Scientist: The target is a bacterial dihydrofolate reductase: MRDLVYHVAVSLDGFIAGRNGDASMFPDGDHAEAYLAQLKDYDTVIMGRRTYEYGYSFGLEPGQRAYPHMRHVVMSTSLRLPGDAVEVWNGDAADRVEALKRDTGTPIYLCGGGTLAGALHQNGLIDRMVLKICPLTLGEGVPLLAGAMDATRWRLSGQVTYASGVIEAHYLAA

The starting binder is a nanobody: QVQLQESGGGLVQPGGSLRLSCAASGTKLSLLYVGWYRQAPGKERELVASIRLWRGNKYAESVEGRFTISRDNVKNTLYLQMNSLKPEDTAMYYCRDVFENSWGQGTQVTVSS

Backbone model:
Amino acid sequence: MRDLVYHVAVSLDGFIAGRNGDASMFPDGDHAEAYLAQLKDYDTVIMGRRTYEYGYSFGLEPGQRAYPHMRHVVMSTSLRLPGDAVEVWNGDAADRVEALKRDTGTPIYLCGGGTLAGALHQNGLIDRMVLKICPLTLGEGVPLLAGAMDATRWRLSGQVTYASGVIEAHYLAA
Amino acid sequence: QVQLQESGGGLVQPGGSLRLSCAASGTKLSLLYVGWYRQAPGKERELVASIRLWRGNKYAESVEGRFTISRDNVKNTLYLQMNSLKPEDTAMYYCRDVFENSWGQGTQVTVSS
Repeated sequence: MRDLVYHVAVSLDGFIAGRNGDASMFPDGDHAEAYLAQLKDYDTVIMGRRTYEYGYSFGLEPGQRAYPHMRHVVMSTSLRLPGDAVEVWNGDAADRVEALKRDTGTPIYLCGGGTLAGALHQNGLIDRMVLKICPLTLGEGVPLLAGAMDATRWRLSGQVTYASGVIEAHYLAA
Repeated sequence: QVQLQESGGGLVQPGGSLRLSCAASGTKLSLLYVGWYRQAPGKERELVASIRLWRGNKYAESVEGRFTISRDNVKNTLYLQMNSLKPEDTAMYYCRDVFENSWGQGTQVTVSS
């Protein structure tokens, strides 16, 4: 079974984006170059519709891959995209992800957002979290995991401190 | 493999303006992370401005409000508009596609009276 890895920047107060999904306040630094190198270890990315569509503000065209080397899967019942480069999957996200985890491949990159991540977490499907804990507070925004859920324990498996002040923490499902 | 060629440098007086261009060929510039760096004599190369997917445009404090980074995906070109130039902006300027780890050869900007 392939690991599902939630790999995301998060504020000190637990948000992955600000109001309306704005992520522009997150810092640059040596952690950003490390992240780009780490992306080369994933062959597949999963995201929610709002995460994908946010890319349009930055020149992503409908149907274009954000990460050229990865298979792209967008979870949505209503999104339609041109071409075959980006897949849109409808139906229950947990069932779809369980099926994908049975395939051969690298770990699966879950890049956001909070609602999709919350749903997959509630179904016990997130195997690892790689959190880039950024030295800022947002006060509001998109939570790391949205929705109702029970308290869940995680085990620290590694960490890296960057000159930018970002701490990259690796957690395994307990 | 993306290949990068800078142009638009030159000699300019303090307070002047220049527009640097970085033409990309071979493949498209990555959407993920592209930027302009500079290196003054005897100093380390530093990030001046960048465009990141989902994060937007970022600037070094020393150039905030004076420089503007932009890209034209049709022309496959990255730009740096430099206004209100100061002698301390004198450097070799490089463009970079960070995801591809590709650098241009550089273009010299010299600001002197």

Where do they meet?

Colleague: The target offers acidic Asp28 and Glu33, a helical surface around Leu36 and Lys40, and aromatic residues including Phe26, Tyr54, Phe58, Tyr67 and His69. All three of the nanobody's CDR loops take part. Numbering runs sequentially along each chain rather than by an antibody scheme. Every structure and binding outcome here is computed, not measured.

Scientist: Call the best design so far the parent. In CDR1, Tyr33 rests against target Ala32 and Leu36. Is Y33R a substitution I'd regret ordering?

Colleague: Probably; predicted binding gets far worse. The mutant has no reliable pose, so its contacts can't tell us why. Losing the ring's packing may be costly in this parent.

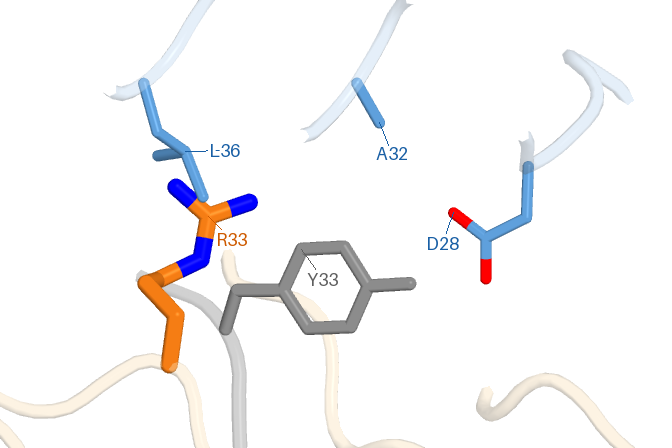
Y33R is overlaid on the parent's pose, with the old side chain gray, the new one orange, and target Asp28, Ala32 and Leu36 blue. In every panel, a dashed line is a polar contact in that particular model; the text counts only contacts that most of the models share.

Scientist: In CDR3, Arg96 forms a salt bridge with target Glu33, while Phe99 touches target Leu36, Lys40 and His69. What do R96A and F99E together do to engagement?

Colleague: Much weaker engagement is expected, with no dependable pose. Removing a salt bridge and an aromatic ring while adding negative charge near an acidic surface could all hurt, but neither substitution can be singled out.

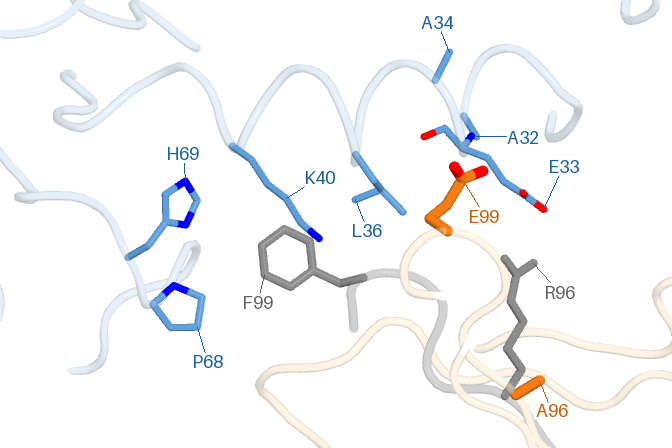
R96A and F99E are overlaid on the parent's pose near target Glu33, Leu36, Lys40 and His69.

Scientist: Ser50 in CDR2 hydrogen-bonds to target Asp28. Categorise S50D plus F99Y, at that same CDR3 ring: affinity-enhancing, reducing or neutral?

Colleague: Affinity-reducing, by prediction. Tyr99 gains a hydrogen bond to target His69 but leaves target Leu36, and Asp50 sits close to target Asp28. Repulsion between the acids is plausible, though the pair doesn't isolate it.

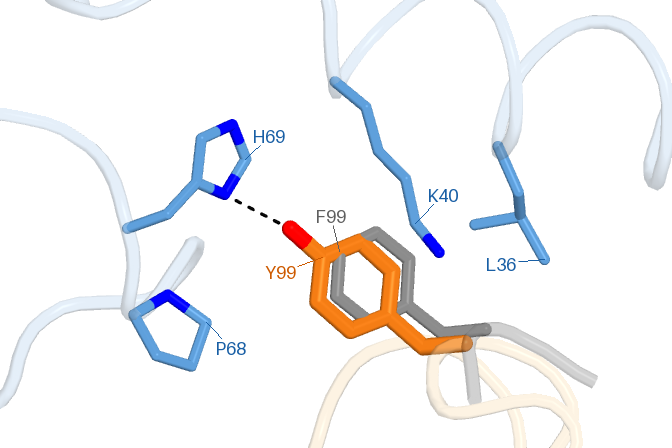
F99Y is shown with target Leu36, Lys40, Pro68 and His69.

Scientist: Leu53 in CDR2 lies against target Phe58 and Ala66. Would swapping the parent for the L53I mutant improve our hit?

Colleague: No, it's predicted to be a lateral change. Ile53 keeps target Phe58 and loses Ala66, suggesting that an equally large hydrophobic side chain can manage without the second contact.

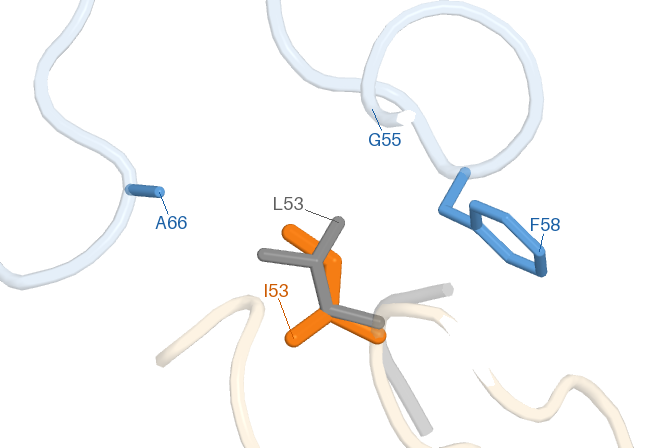
L53I is shown with target Gly55, Phe58 and Ala66.

Scientist: True or false: S50A, removing the hydroxyl that bonds to target Asp28, would cost some binding.

Colleague: False; modelled binding stays about the same. Ala50 makes no lasting contact, while binder Tyr33 now touches target Asp28. The hydrogen bond appears dispensable.

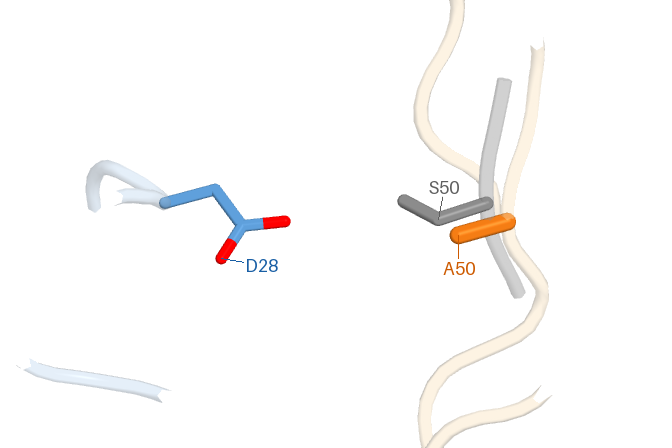
S50A is shown beside target Asp28.

Scientist: Back to Leu53 and its contacts with target Phe58 and Ala66. Would I regret ordering L53V?

Colleague: Probably; computed binding gets worse. Val53 keeps only target Phe58, and binder Ser50 loses its hydrogen bond. Similar losses are tolerated in other mutants, so the likelier difference from isoleucine is valine's smaller hydrophobic surface.

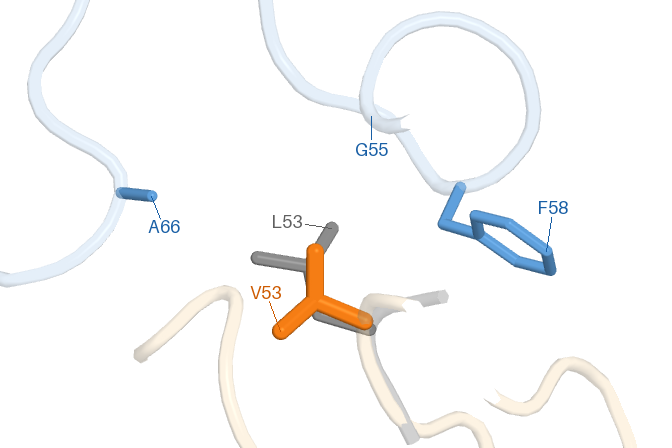
L53V is shown with target Gly55, Phe58 and Ala66.

Scientist: Leu32 in CDR1 contacts target Leu36 and Tyr67. Predict the consequence of L32V together with S50A, which again drops the bond to target Asp28.

Colleague: Probably no real change in predicted engagement. Val32 retains only target Tyr67, and Ala50 has no stable partner. Binder Arg55 gains hydrogen bonds to the target backbone at Phe26 and Pro27, which may compensate.

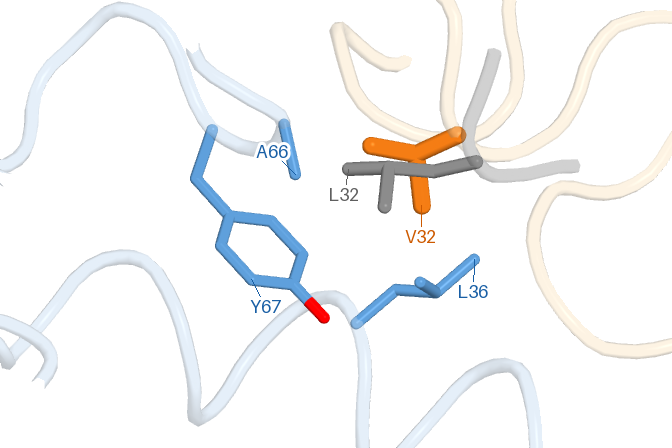
L32V is shown with target Leu36, Ala66 and Tyr67.

Scientist: S50T keeps a hydroxyl where serine bonds to target Asp28. How would you categorise it?

Colleague: Strongly affinity-reducing in the prediction, with no trustworthy pose. Since alanine is tolerated, I infer that space is tight and threonine's extra methyl doesn't fit.

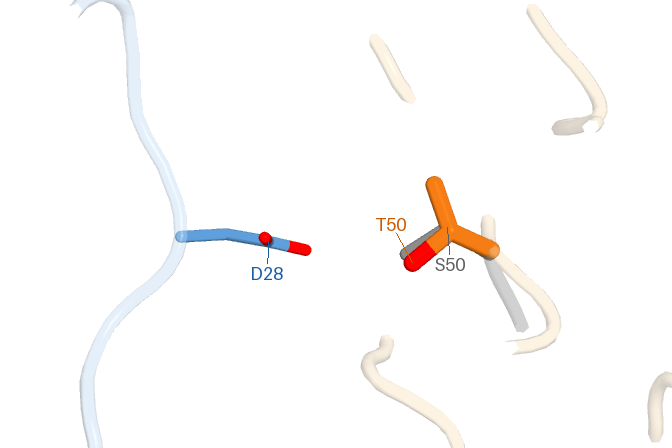
S50T is overlaid on the parent's pose beside target Asp28.

Scientist: Lys58 in CDR2 hydrogen-bonds to the target backbone at Ser24 and Phe26 and leans on target Asp28. Would K58F improve on the parent?

Colleague: No, modelled binding is about level. The new ring keeps the Asp28 contact but cannot make those bonds. Binder Tyr33 and Arg52 also settle against target Asp28, perhaps offsetting the loss.

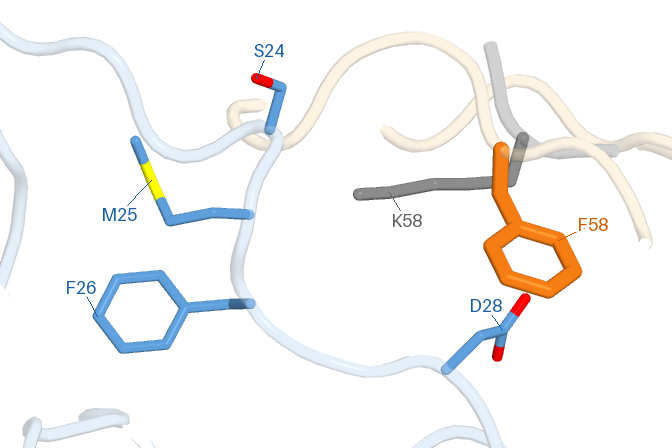
K58F is shown with target Ser24, Met25, Phe26 and Asp28.

Scientist: Val98 in CDR3 sits against target Glu33 and Leu36. True or false: V98P would cost binding.

Colleague: True, predicted binding falls. Pro98 keeps target Leu36 but loses Glu33. Proline restricts the backbone and removes its amide hydrogen, which may not suit this loop.

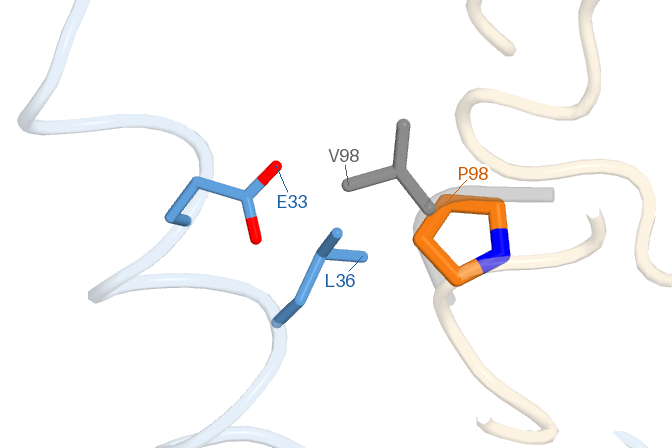
V98P is shown with target Glu33 and Leu36.

Scientist: Arg55 in CDR2 touches target Ala23 and Phe26, near the positive target Lys132. Would I regret combining R55G with L32A, trimming the leucine that meets target Leu36 and Tyr67?

Colleague: Probably; computed binding is far worse, and no convincing pose emerges. Packing is likely lost in two loops at once, and glycine may loosen CDR2, but their shares are unknown. The starting design remains the parent.

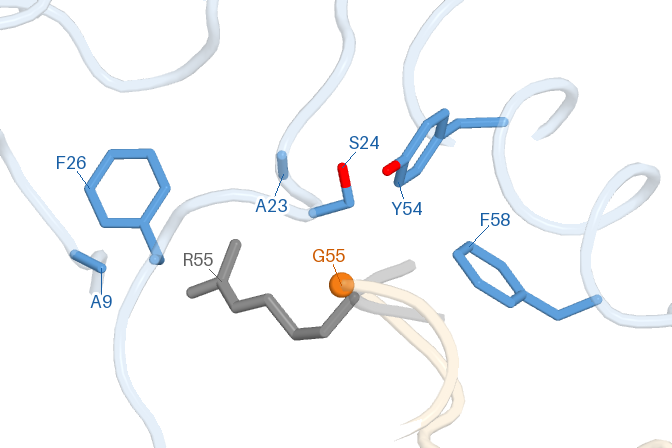
R55G is shown with target Ala23, Ser24, Phe26 and Tyr54.

Scientist: Predict the consequence of V98S, replacing the valine against target Glu33 and Leu36.

Colleague: Stronger engagement is predicted, and this mutant becomes the parent. Ser98 only grazes those residues, but binder Tyr33 reaches target Asp28, binder Arg52 bonds to the backbone of target Phe26, and binder Phe99 meets target Leu39. A small polar residue, free of proline's constraint, may let its neighbours seat better.

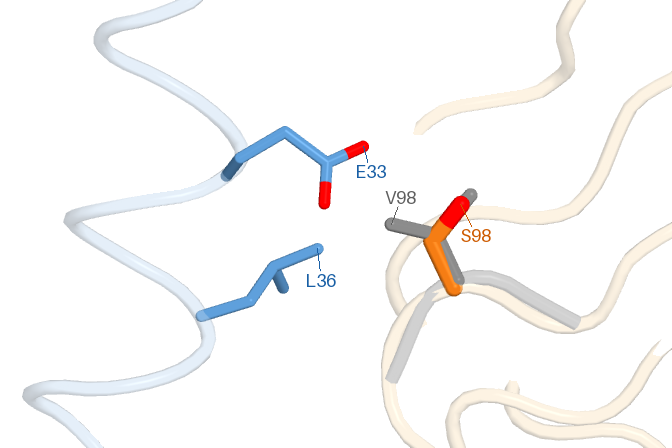
V98S is shown with target Glu33 and Leu36.

Scientist: On that parent, categorise R55F, replacing the arginine against target Ala23 and Phe26 and near target Lys132.

Colleague: Affinity-enhancing, as modelled, and it is carried forward. Phe55 keeps both packing contacts, although binder Arg52 loses its new backbone bond. A neutral ring probably suits this nonpolar patch while relieving repulsion from target Lys132.

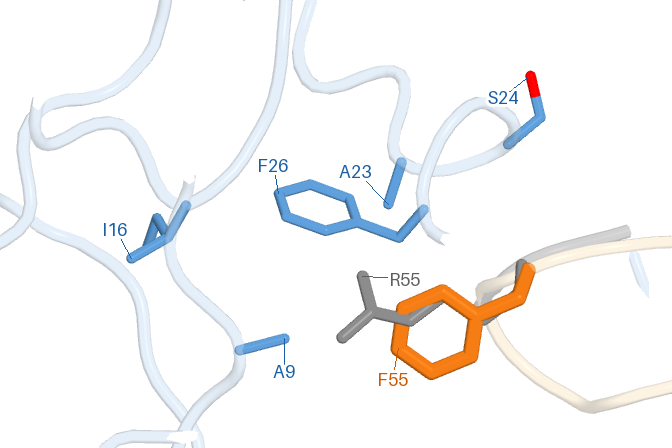
R55F is shown with target Ile16, Ala23 and Phe26.

Scientist: Binder Tyr33 now hydrogen-bonds to target Asp28 and touches Ala32 and Leu36. Binder Phe99 contacts target Leu36, Leu39, Lys40 and His69. Would Y33R with F99Y improve our hit?

Colleague: Yes, a predicted improvement, and both join the parent. Arg33 forms salt bridges with target Asp28 and Glu33. Tyr99 lies against target Leu36, Pro68 and His69, keeps a backbone hydrogen bond to Lys40, and bonds to both the backbone and side chain of His69. In the binder's framework, Tyr37 bonds to target Glu33 and Leu47 meets target Asp28.

Each substitution appeared earlier in a losing mutant, so context seems to matter. Arg33 may need Ser98, Phe55 or Tyr99 to reach the acids, and neither new substitution can take sole credit.

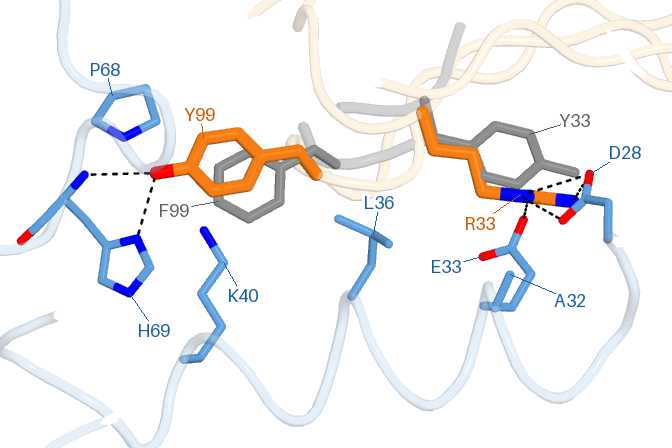
Y33R and F99Y are shown with target Asp28, Glu33, Leu36, Pro68 and His69.

Scientist: Gly56 in CDR2 only brushes target Phe58. True or false: G56P would cost binding.

Colleague: True, and the predicted loss is large. Pro56 touches target Ser24, but both new framework contacts disappear, and binder Arg33 leaves target Ala32. The loop may need a backbone shape that glycine allows and proline doesn't.

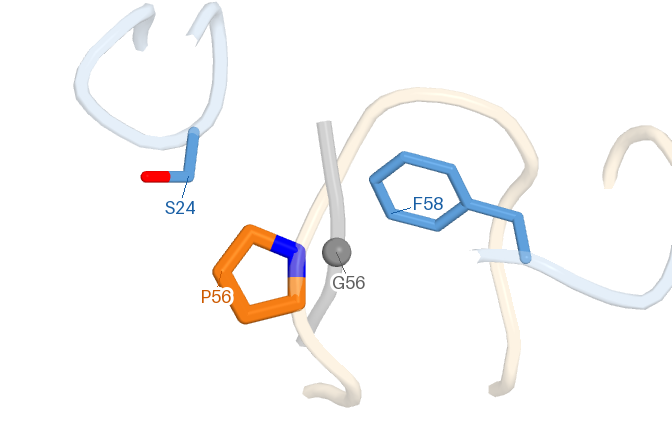
G56P is shown with target Ser24 and Phe58.

Scientist: Would I regret Y99V, replacing the tyrosine that lies on target Leu36 and Pro68 and bonds to His69?

Colleague: Probably; modelled binding gets far worse. Val99 scarcely reaches target Leu36, and binder Trp54 loses its backbone bond to target Tyr54 and its contact with Ala66. Valine seems too short, with effects spreading across the interface.

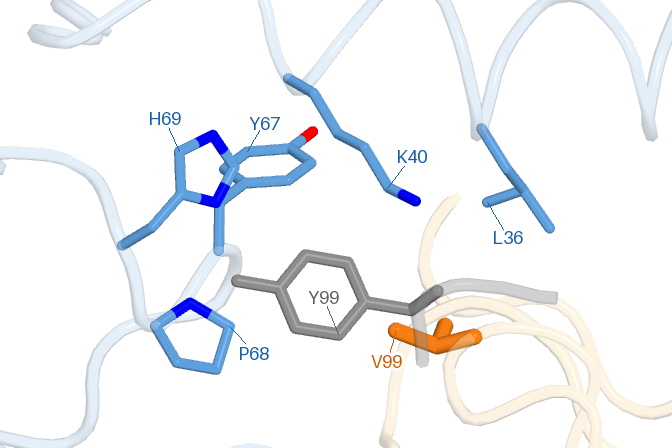
Y99V is shown with target Leu36, Lys40, Pro68 and His69.

Scientist: Y99Q offers those same target residues a polar side chain longer than valine. What happens to engagement?

Colleague: It is expected to be much weaker than the parent's. Gln99 merely skims target Leu36, Lys40 and Pro68, and the bonds to His69 are gone. A flexible amide apparently can't replace a broad, rigid ring.

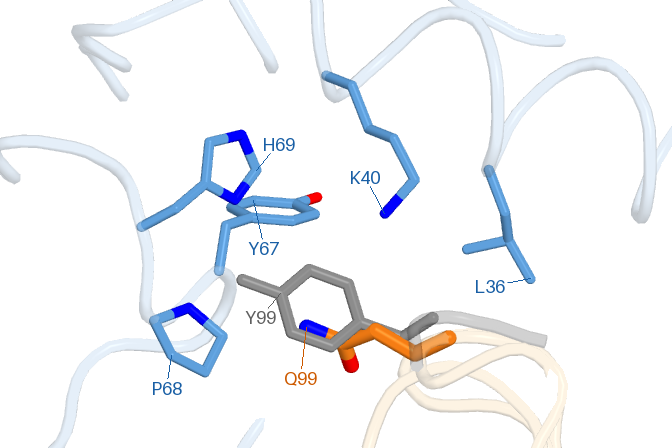
Y99Q is shown with target Leu36, Lys40, Pro68 and His69.

Scientist: Which design comes out best overall?

Colleague: The one carrying Y33R, R55F, V98S and F99Y, with a confidently modelled interface and far better predicted binding than the start: QVQLQESGGGLVQPGGSLRLSCAASGTKLSLLRVGWYRQAPGKERELVASIRLWFGNKYAESVEGRFTISRDNVKNTLYLQMNSLKPEDTAMYYCRDSYENSWGQGTQVTVSS

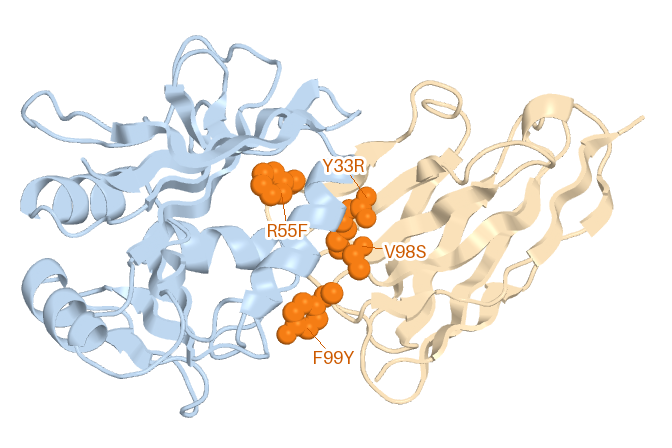
The final complex shows the target in pale blue and the binder in pale orange, with Y33R, R55F, V98S and F99Y as orange spheres.

Scientist: So what does this target want from a binder?

Colleague: The predictions favor positive and hydrogen-bonding side chains around target Asp28 and Glu33. Binder Arg33 bridges both, Arg52 pairs with the first and Arg96 with the second. In the final complex, the binder's small Ser98 also bonds to target Glu33. Arg33 is favored only in the company of the other three substitutions.

Around that charged centre, they favor hydrophobic and aromatic packing: binder Phe55 on target Ala23 and Phe26, leucine or isoleucine at binder position 53 on target Phe58, and a ring at binder position 99, where tyrosine also bonds to target His69. Binder Leu31, Leu32 and Trp54 add packing, though Leu31 and Trp54 are never varied.

On the binder, keep position 50 small, as serine or alanine, and keep Gly56; position 58 accepts lysine or phenylalanine. The predictions disfavor threonine at 50, valine at 53, proline at 56 or 98, and losing the ring at 99. Adding acids or stripping several contacting side chains also looks unfavorable, though that evidence comes only from paired substitutions.